# Substitutions in a minibinder against ribosomal protein L17

The target is 50S ribosomal protein L17 from Spirochaetota.

Target sequence: MRHRVTVKKFNKTSAHKKAMFNNMITSLFKYEKIETTKEKGRALKQLADKLIYRAKVDNVHNRRLVSKYVKDKAILAKLFKDIAPKYANKNGGFVRKILSYKRFGDGADMCIVMLCDSDSSSANKTEAK

Starting binder sequence: DPEYRDTDIFVYEIKEGGRIKYRIVITIRTGENGRPLPYLRINVFVYDDEKKEILAQFSYRGVPYEDAERVRKEALEEALKKLEEIKKAQQ

Predicted structure:
Amino acid sequence: MRHRVTVKKFNKTSAHKKAMFNNMITSLFKYEKIETTKEKGRALKQLADKLIYRAKVDNVHNRRLVSKYVKDKAILAKLFKDIAPKYANKNGGFVRKILSYKRFGDGADMCIVMLCDSDSSSANKTEAK
Amino acid sequence: DPEYRDTDIFVYEIKEGGRIKYRIVITIRTGENGRPLPYLRINVFVYDDEKKEILAQFSYRGVPYEDAERVRKEALEEALKKLEEIKKAQQ
């Protein structure tokens, strides 16, 4: 077993992947749209839908749970105070993937992940900058 | 590091009958693997939101950073022109 993955190496890899994924989710809530690979986009949509659903009930328990993924306090506040209230009448489908395409150059399968609704699309236009 | 941080995304919604029917999506790639690009890469997509398919796609390469807003506006106008041509062809 000596040349196989050590616990230390796996923990570093797992921690790096978790930190990268936490940064992706934070950026999605910050910019309300991001470009990523198709596989990462699928995983991101699943987590973001879950976090928005939890954020619909603003209490200490839910803030603590979501803060495990969204470390930026300003973005955590945006999620609970701004993003989640927009979906008060929905029980799911808060996040969508659009534009399945191949990136020029390396041919990576890419997509855009964005928050749903007409008002979010208008905000995306102004908040893209 | 991640691709998602190196791209600015602009989404323009086109409504018909009170529903979003098309989106024009403009991506401006500003970096790659955490390194800023020397020139911007701009991709433009004309997207049928109902059919969930790309109707047209084109790009601008070698765009100086100071030209980003001007070229994005040109890209939007070209995308709208292409959409009208596609709609005419469908009648």

All structures and outcomes here are computed predictions, untested by experiment.

## Y4P and Y47W

The first mutant replaces two binder tyrosines. Tyr4, in the N-terminal loop, lies against target Asn23, Met24, Ser27 and Ile34 and shares a backbone hydrogen bond with Glu35. Tyr47, on strand 3, rests on target Ile98 and Leu99.

The pair is predicted to improve binding, and this mutant becomes the incumbent, the design that later substitutions are made on and compared with. Pro4 touches target Ser27, Tyr31 and Ile34, while Trp47 keeps the tyrosine's partners. Proline may stiffen the loop and the indole may cover more nonpolar surface, but their effects cannot be separated.

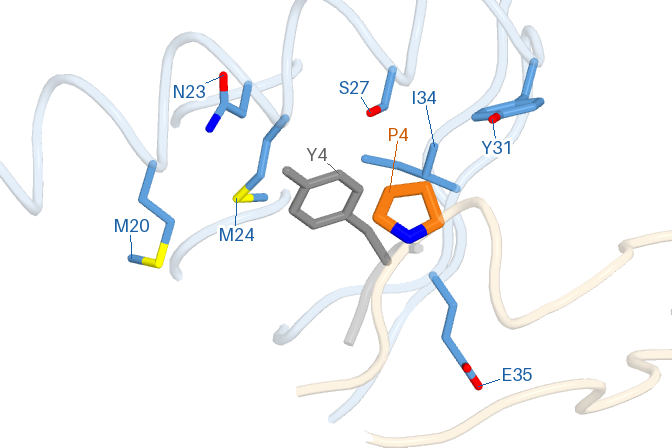
Y4P near target Ser27, Tyr31 and Ile34, with the old side chain gray, the new one orange and target residues blue. Each close-up shows one of several predicted models, with close polar atoms joined by dashes; a bond that most other predictions lack is treated as absent in the text.

## D1K and D49L

In the incumbent, binder Asp1 forms salt bridges with target Lys40 and Arg103, and loop residue Asp49 grazes target Ile98.

The mutant ranks far lower and is dropped. Neither Lys1 nor Leu49 finds a lasting partner, and the binder shifts. Reversing a charge beside two basic target residues is a plausible cause, although D49L may contribute.

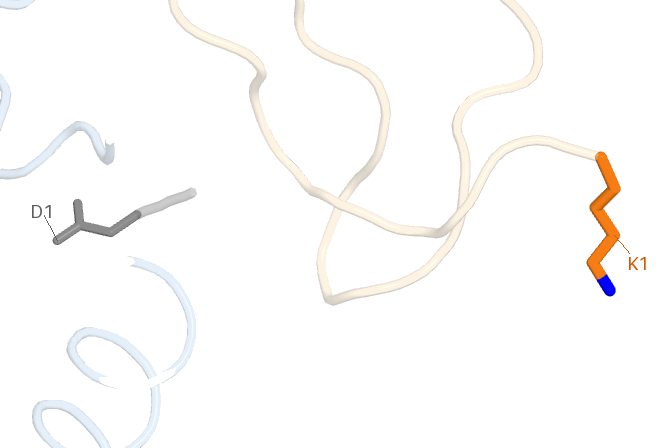
D1K, with the old binder superposed on the new pose and no target residue near enough to draw.

## T7Y and R23Y

Binder Thr7, on strand 1, only brushes target Glu35. Arg23, on strand 2, leans on target Ile98 but brings its positive charge close to target Arg96.

With tyrosine at both positions the modelled interaction gets much stronger, and both are carried forward. Tyr7 lies against target Glu35 and hydrogen-bonds to its backbone. Tyr23 hydrogen-bonds to target Arg96 and covers Ile98 and Met114. In the adjusted pose, binder Asp49 also forms a salt bridge with that arginine. Relief of repulsion and better packing probably both help.

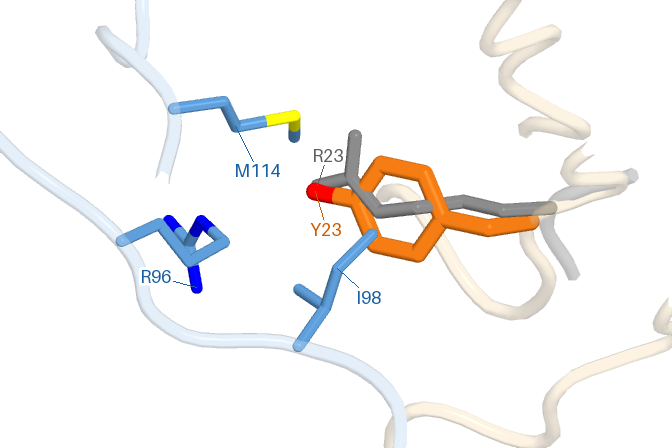
R23Y with target Arg96, Ile98 and Met114.

## Y12S and Y23L

Binder Tyr12, on strand 1, contacts Asn124 in the target's C-terminal tail, while Tyr23 engages target Arg96, Ile98 and Met114.

Removing both rings is computed to be unfavorable, so the incumbent stays. Ser12 has no stable contact, and Leu23 retains only target Ile98. This suggests that hydrophobicity alone cannot replace tyrosine's reach and hydroxyl at position 23, though the loss at position 12 could also matter.

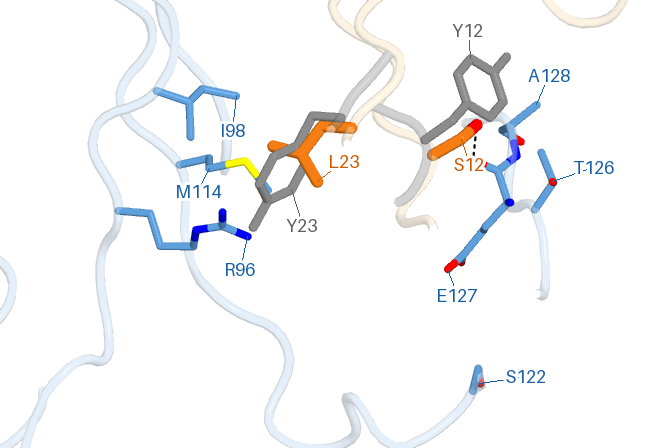
Y23L and Y12S, with target residues including Arg96, Ile98, Met114 and Thr126.

## S59T and E69D

Binder Ser59 lies on strand 4 and Glu69 on the helix, neither in steady contact with the target.

These conservative substitutions rank lower and are discarded. The new residues also stay off the interface, yet the pose moves and binder Tyr23 loses target Met114. Local contacts do not explain the result.

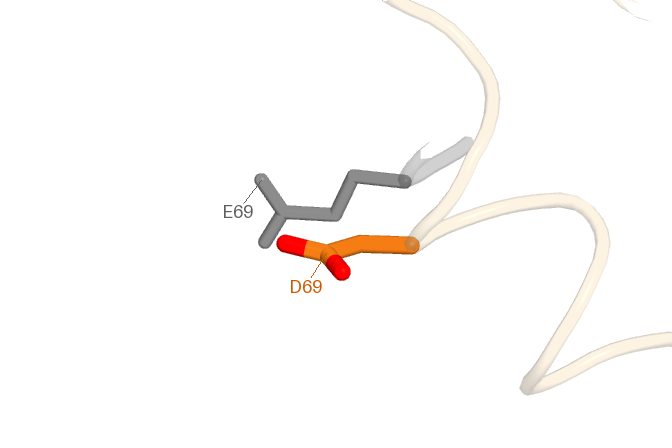
E69D, with no target residue close enough to show.

## T27I and E77A

Neither binder Thr27, on strand 2, nor Glu77, on the helix, touches the target consistently.

The mutant ranks higher and takes over as incumbent. Ile27 makes glancing contact with target Glu35, Tyr101 and Ile112, while Ala77 remains off the interface. Isoleucine suits a strand and may extend the nonpolar face, and alanine favors a helix. With such light contacts and a shifted pose, either could be responsible.

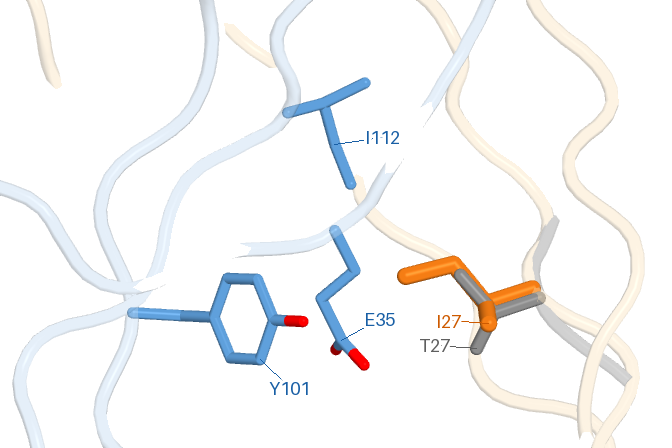
T27I with target Glu35, Tyr101 and Ile112.

## R5P and L40S

Both positions are in binder loops. Arg5 skims target Tyr31, and Leu40 has no regular target partner.

The substitutions are predicted to impair binding and are not kept. Pro5 settles against target Tyr31, Ser40 stays clear, and the binder moves. A second consecutive proline might restrict the loop too much, or losing Leu40 might disturb the binder's own packing.

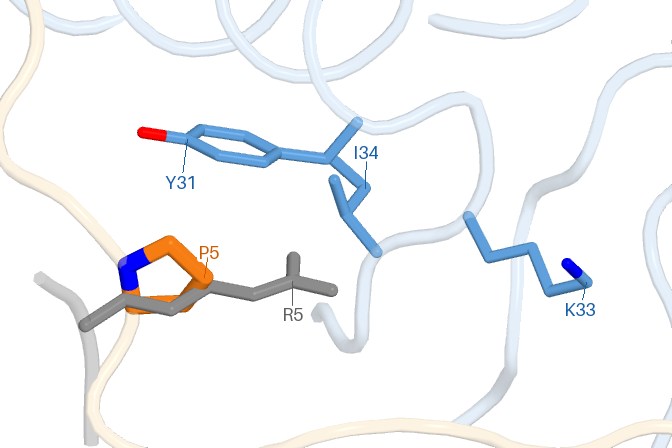
R5P with target Tyr31, Lys33 and Ile34.

## I9K and I54F

Binder Ile9, on strand 1, nestles among the target strand residues Lys33, Ile34 and Ile112. Ile54, on strand 4, meets target Leu99 and Tyr101.

This mutant ranks far below the incumbent. It cannot be placed reliably on the target, so there are no new contacts to interpret. Putting a charge against two isoleucines and beside another lysine is likely costly, and the larger Phe54 may also fit poorly.

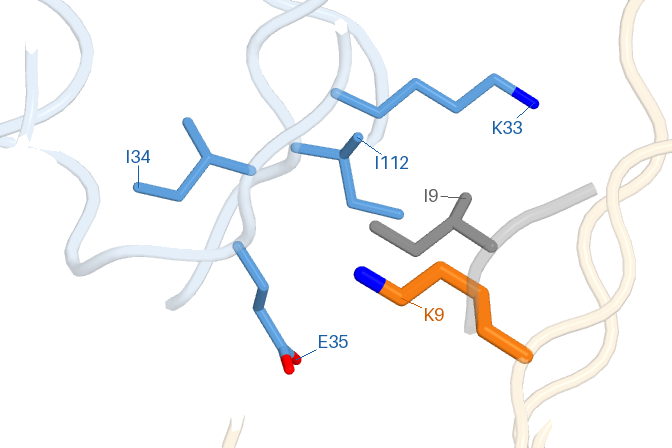
I9K with target Lys33, Ile34, Glu35 and Ile112.

## F10T and Y12K

These strand 1 aromatics just reach the target's tail: binder Phe10 at Asn124, and binder Tyr12 at Lys125 and Thr126.

Predicted binding is essentially unchanged, and the incumbent is retained. Neither Thr10 nor Lys12 holds a target contact, so these light touches appear dispensable. That also makes Y23L the likelier cause of the earlier Y12S and Y23L decline.

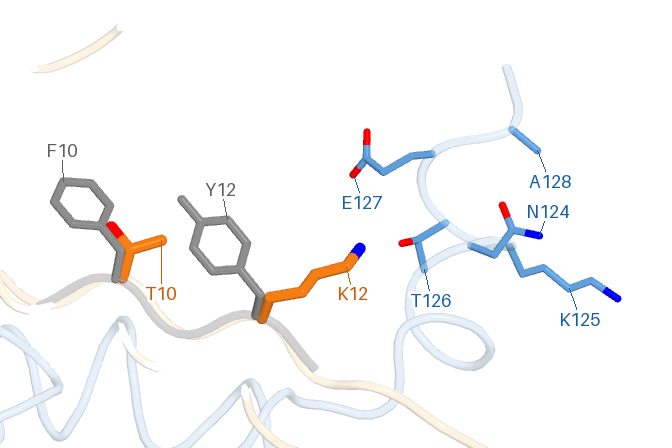
Y12K and F10T beside target residues Asn124 through Ala128.

## R5M and Y7Q

Binder Arg5 has only marginal contact with target Tyr31. Tyr7 lies across target Ile34 and Glu35 and hydrogen-bonds to the latter's backbone.

The modelled interaction gets weaker, and the mutant is set aside. Met5 skims the target much as arginine does, whereas Gln7 loses the hydrogen bond and scarcely reaches target Glu35. Position 7 is the likelier source, since a flexible amide offers less packing surface than a ring.

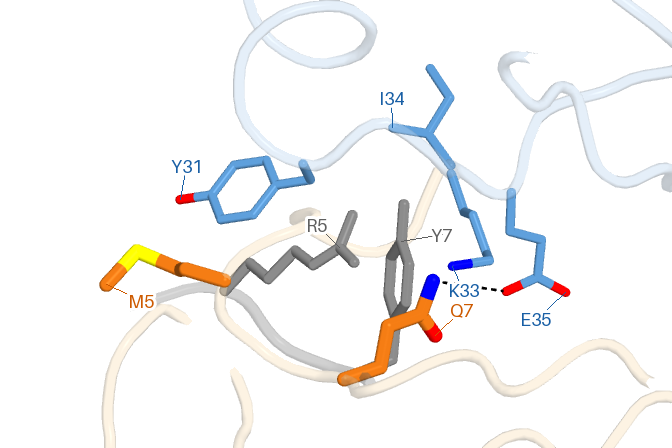
Y7Q and R5M with target Tyr31, Lys33, Ile34 and Glu35.

## E3I and V25S

Binder Glu3, in the N-terminal loop, has no persistent contact in the incumbent. Val25, on strand 2, sits against target Leu99.

The combination is computed to be unfavorable and is not adopted. Ile3 picks up target Asn23, Thr26 and Ser27, and its backbone hydrogen-bonds to Tyr31. Ser25 still touches target Leu99, but binder Ile54 loses both Leu99 and Tyr101. A small polar residue may loosen this hydrophobic cluster by more than the new loop contacts repay.

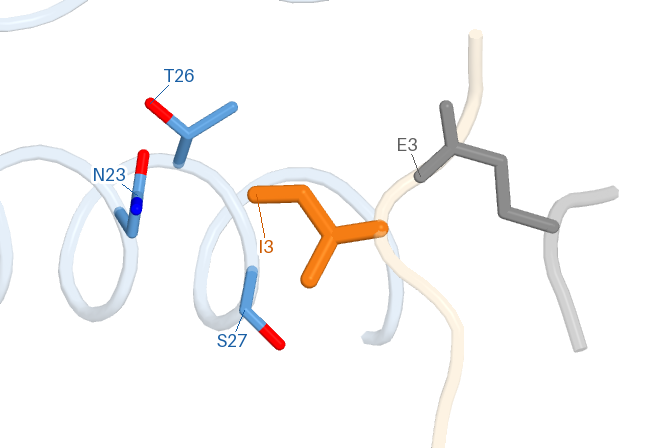
E3I with target Asn23, Thr26 and Ser27, the old binder overlaid on the new pose.

## E13F and R29Y

Binder Glu13, on strand 1, contacts target Thr126. Arg29, on strand 2, forms a salt bridge with target Glu35.

Making both aromatic is predicted to impair binding greatly, so the incumbent stands. Phe13 reaches target Met114, with backbone hydrogen bonds to Ser122 and Ala123. Tyr29 hydrogen-bonds to target Glu35 and touches Phe104. The pose shifts, however, parting binder Trp47 from target Ser100 and binder Ile54 from target Tyr101. The lost charge pair and displaced sheet plausibly outweigh the additions.

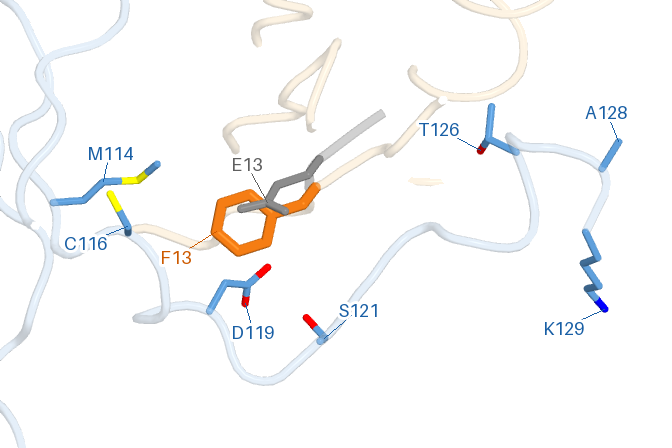
E13F with target residues including Met114, Cys116 and Thr126.

## P2D and I54W

Binder Pro2 has no settled target contact, while Ile54 fits against target Leu99 and Tyr101.

The modelled interaction gets much weaker, and neither substitution is kept. Asp2 gains a salt bridge with target Lys30, but in the altered pose Trp54 merely grazes target Ser100. The indole may be too bulky here. That would fit the I54F result, although neither aromatic is tested alone.

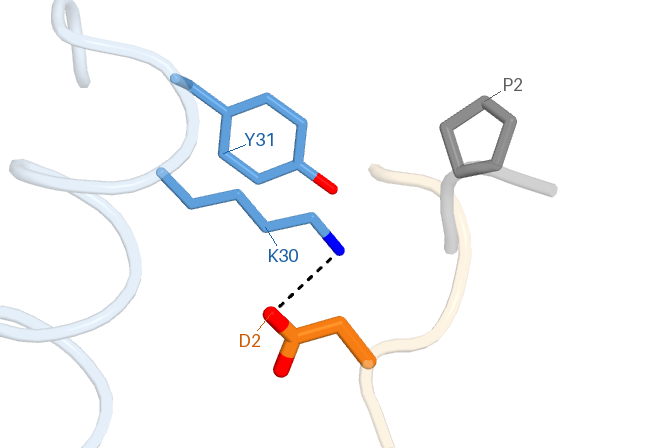
P2D with target Lys30 and Tyr31, the old binder superposed on the new pose.

## E3S and P4S

In the binder's N-terminal loop, Glu3 lacks a steady partner and Pro4 now only brushes target Tyr31.

The double serine mutant ranks about level with the incumbent, which stays. Backbone hydrogen bonds link Ser3 to target Lys30 and Tyr31, and Ser4 to Tyr31. The loop seems to tolerate several arrangements, and proline at position 4 appears unnecessary in this setting.

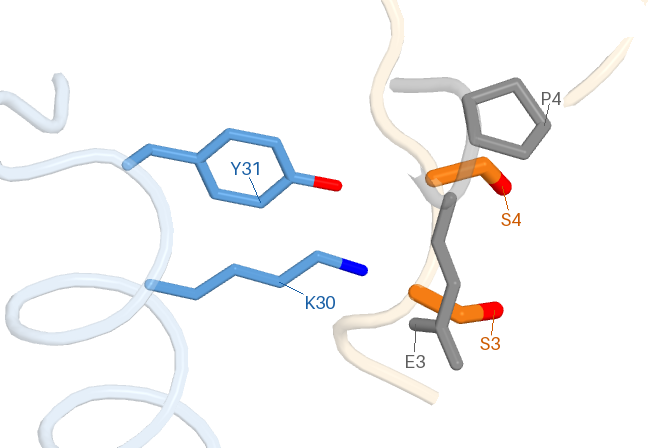
P4S and E3S with target Lys30 and Tyr31.

## I9E and Y23W

Binder Ile9 is seated against target Lys33, Ile34 and Ile112. Tyr23 hydrogen-bonds to target Arg96 and lies over Ile98 and Met114.

This pair is computed to be highly unfavorable and is rejected. No dependable bound arrangement emerges. Glutamate could in principle pair with target Lys33, but taken with I9K, the result suggests that this site disfavors either charge. Trp23 also lacks the tyrosine hydroxyl and may share the blame.

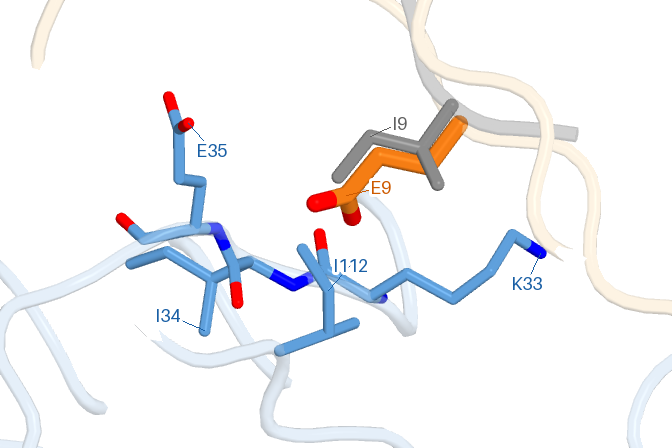
I9E with target Lys33, Ile34, Glu35 and Ile112.

## I9G and R72H

I9G removes the binder side chain that meets target Lys33, Ile34 and Ile112. Arg72, on the binder's helix, makes no sustained target contact.

The mutant ranks far lower, leaving the incumbent in place. The pose changes, Gly9 keeps only a trace of contact with target Lys33, and His72 stays off the interface. All three position 9 mutants are consistent with a need for nonpolar bulk, though each carries a second substitution. Glycine may also destabilize the strand.

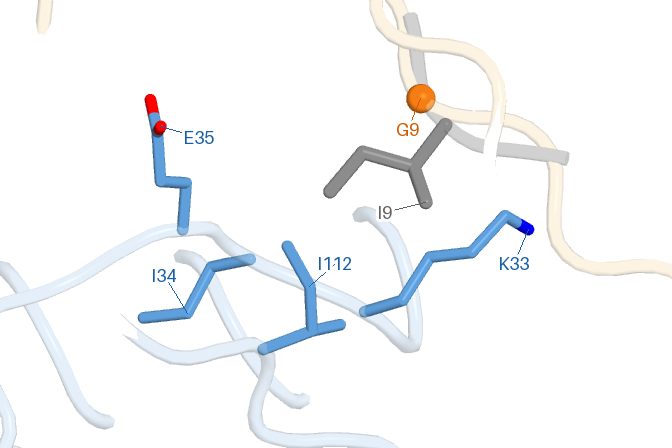
I9G with target Lys33, Ile34, Glu35 and Ile112.

## The design carrying Y4P, T7Y, R23Y, T27I, Y47W and E77A

This incumbent is the best design overall. It ranks far above the start, and its interface is predicted with confidence.

Final binder sequence: DPEPRDYDIFVYEIKEGGRIKYYIVIIIRTGENGRPLPYLRINVFVWDDEKKEILAQFSYRGVPYEDAERVRKEALAEALKKLEEIKKAQQ

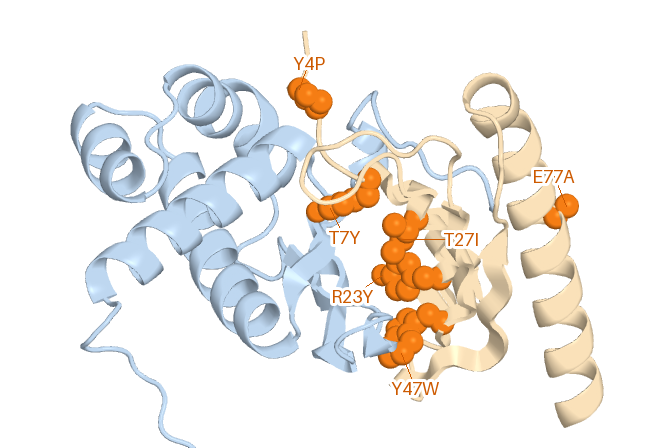
The final complex, with the target pale blue, the binder pale orange and side chains that differ from the start as orange spheres.

## What this target wants from a binder

The predictions favor a binder sheet that covers two largely nonpolar patches. At target Lys33, Ile34 and Ile112, they favor an aliphatic side chain such as binder Ile9, flanked by Val11 and by Tyr7, which hydrogen-bonds to the target backbone. At the target loop from Leu99 to Tyr101, they favor a hydrophobic cluster of binder Val25, Phe45, Trp47 and Ile54.

Polar contacts complete the modelled fit. Binder Tyr23 both covers target Ile98 and Met114 and hydrogen-bonds to Arg96. Binder Asp49 pairs with that same arginine, and binder Arg29 with target Glu35.

Because substitutions come in pairs, individual preferences remain inferences. The predictions argue against charge or glycine at binder position 9, bulky aromatics at 54, serine at 25, a positive charge at 23, and giving up Tyr7, Tyr23 or the Arg29 salt bridge. Extra contacts from the binder's N-terminal loop or with the target's tail do not appear to compensate for disturbing the central sheet contacts.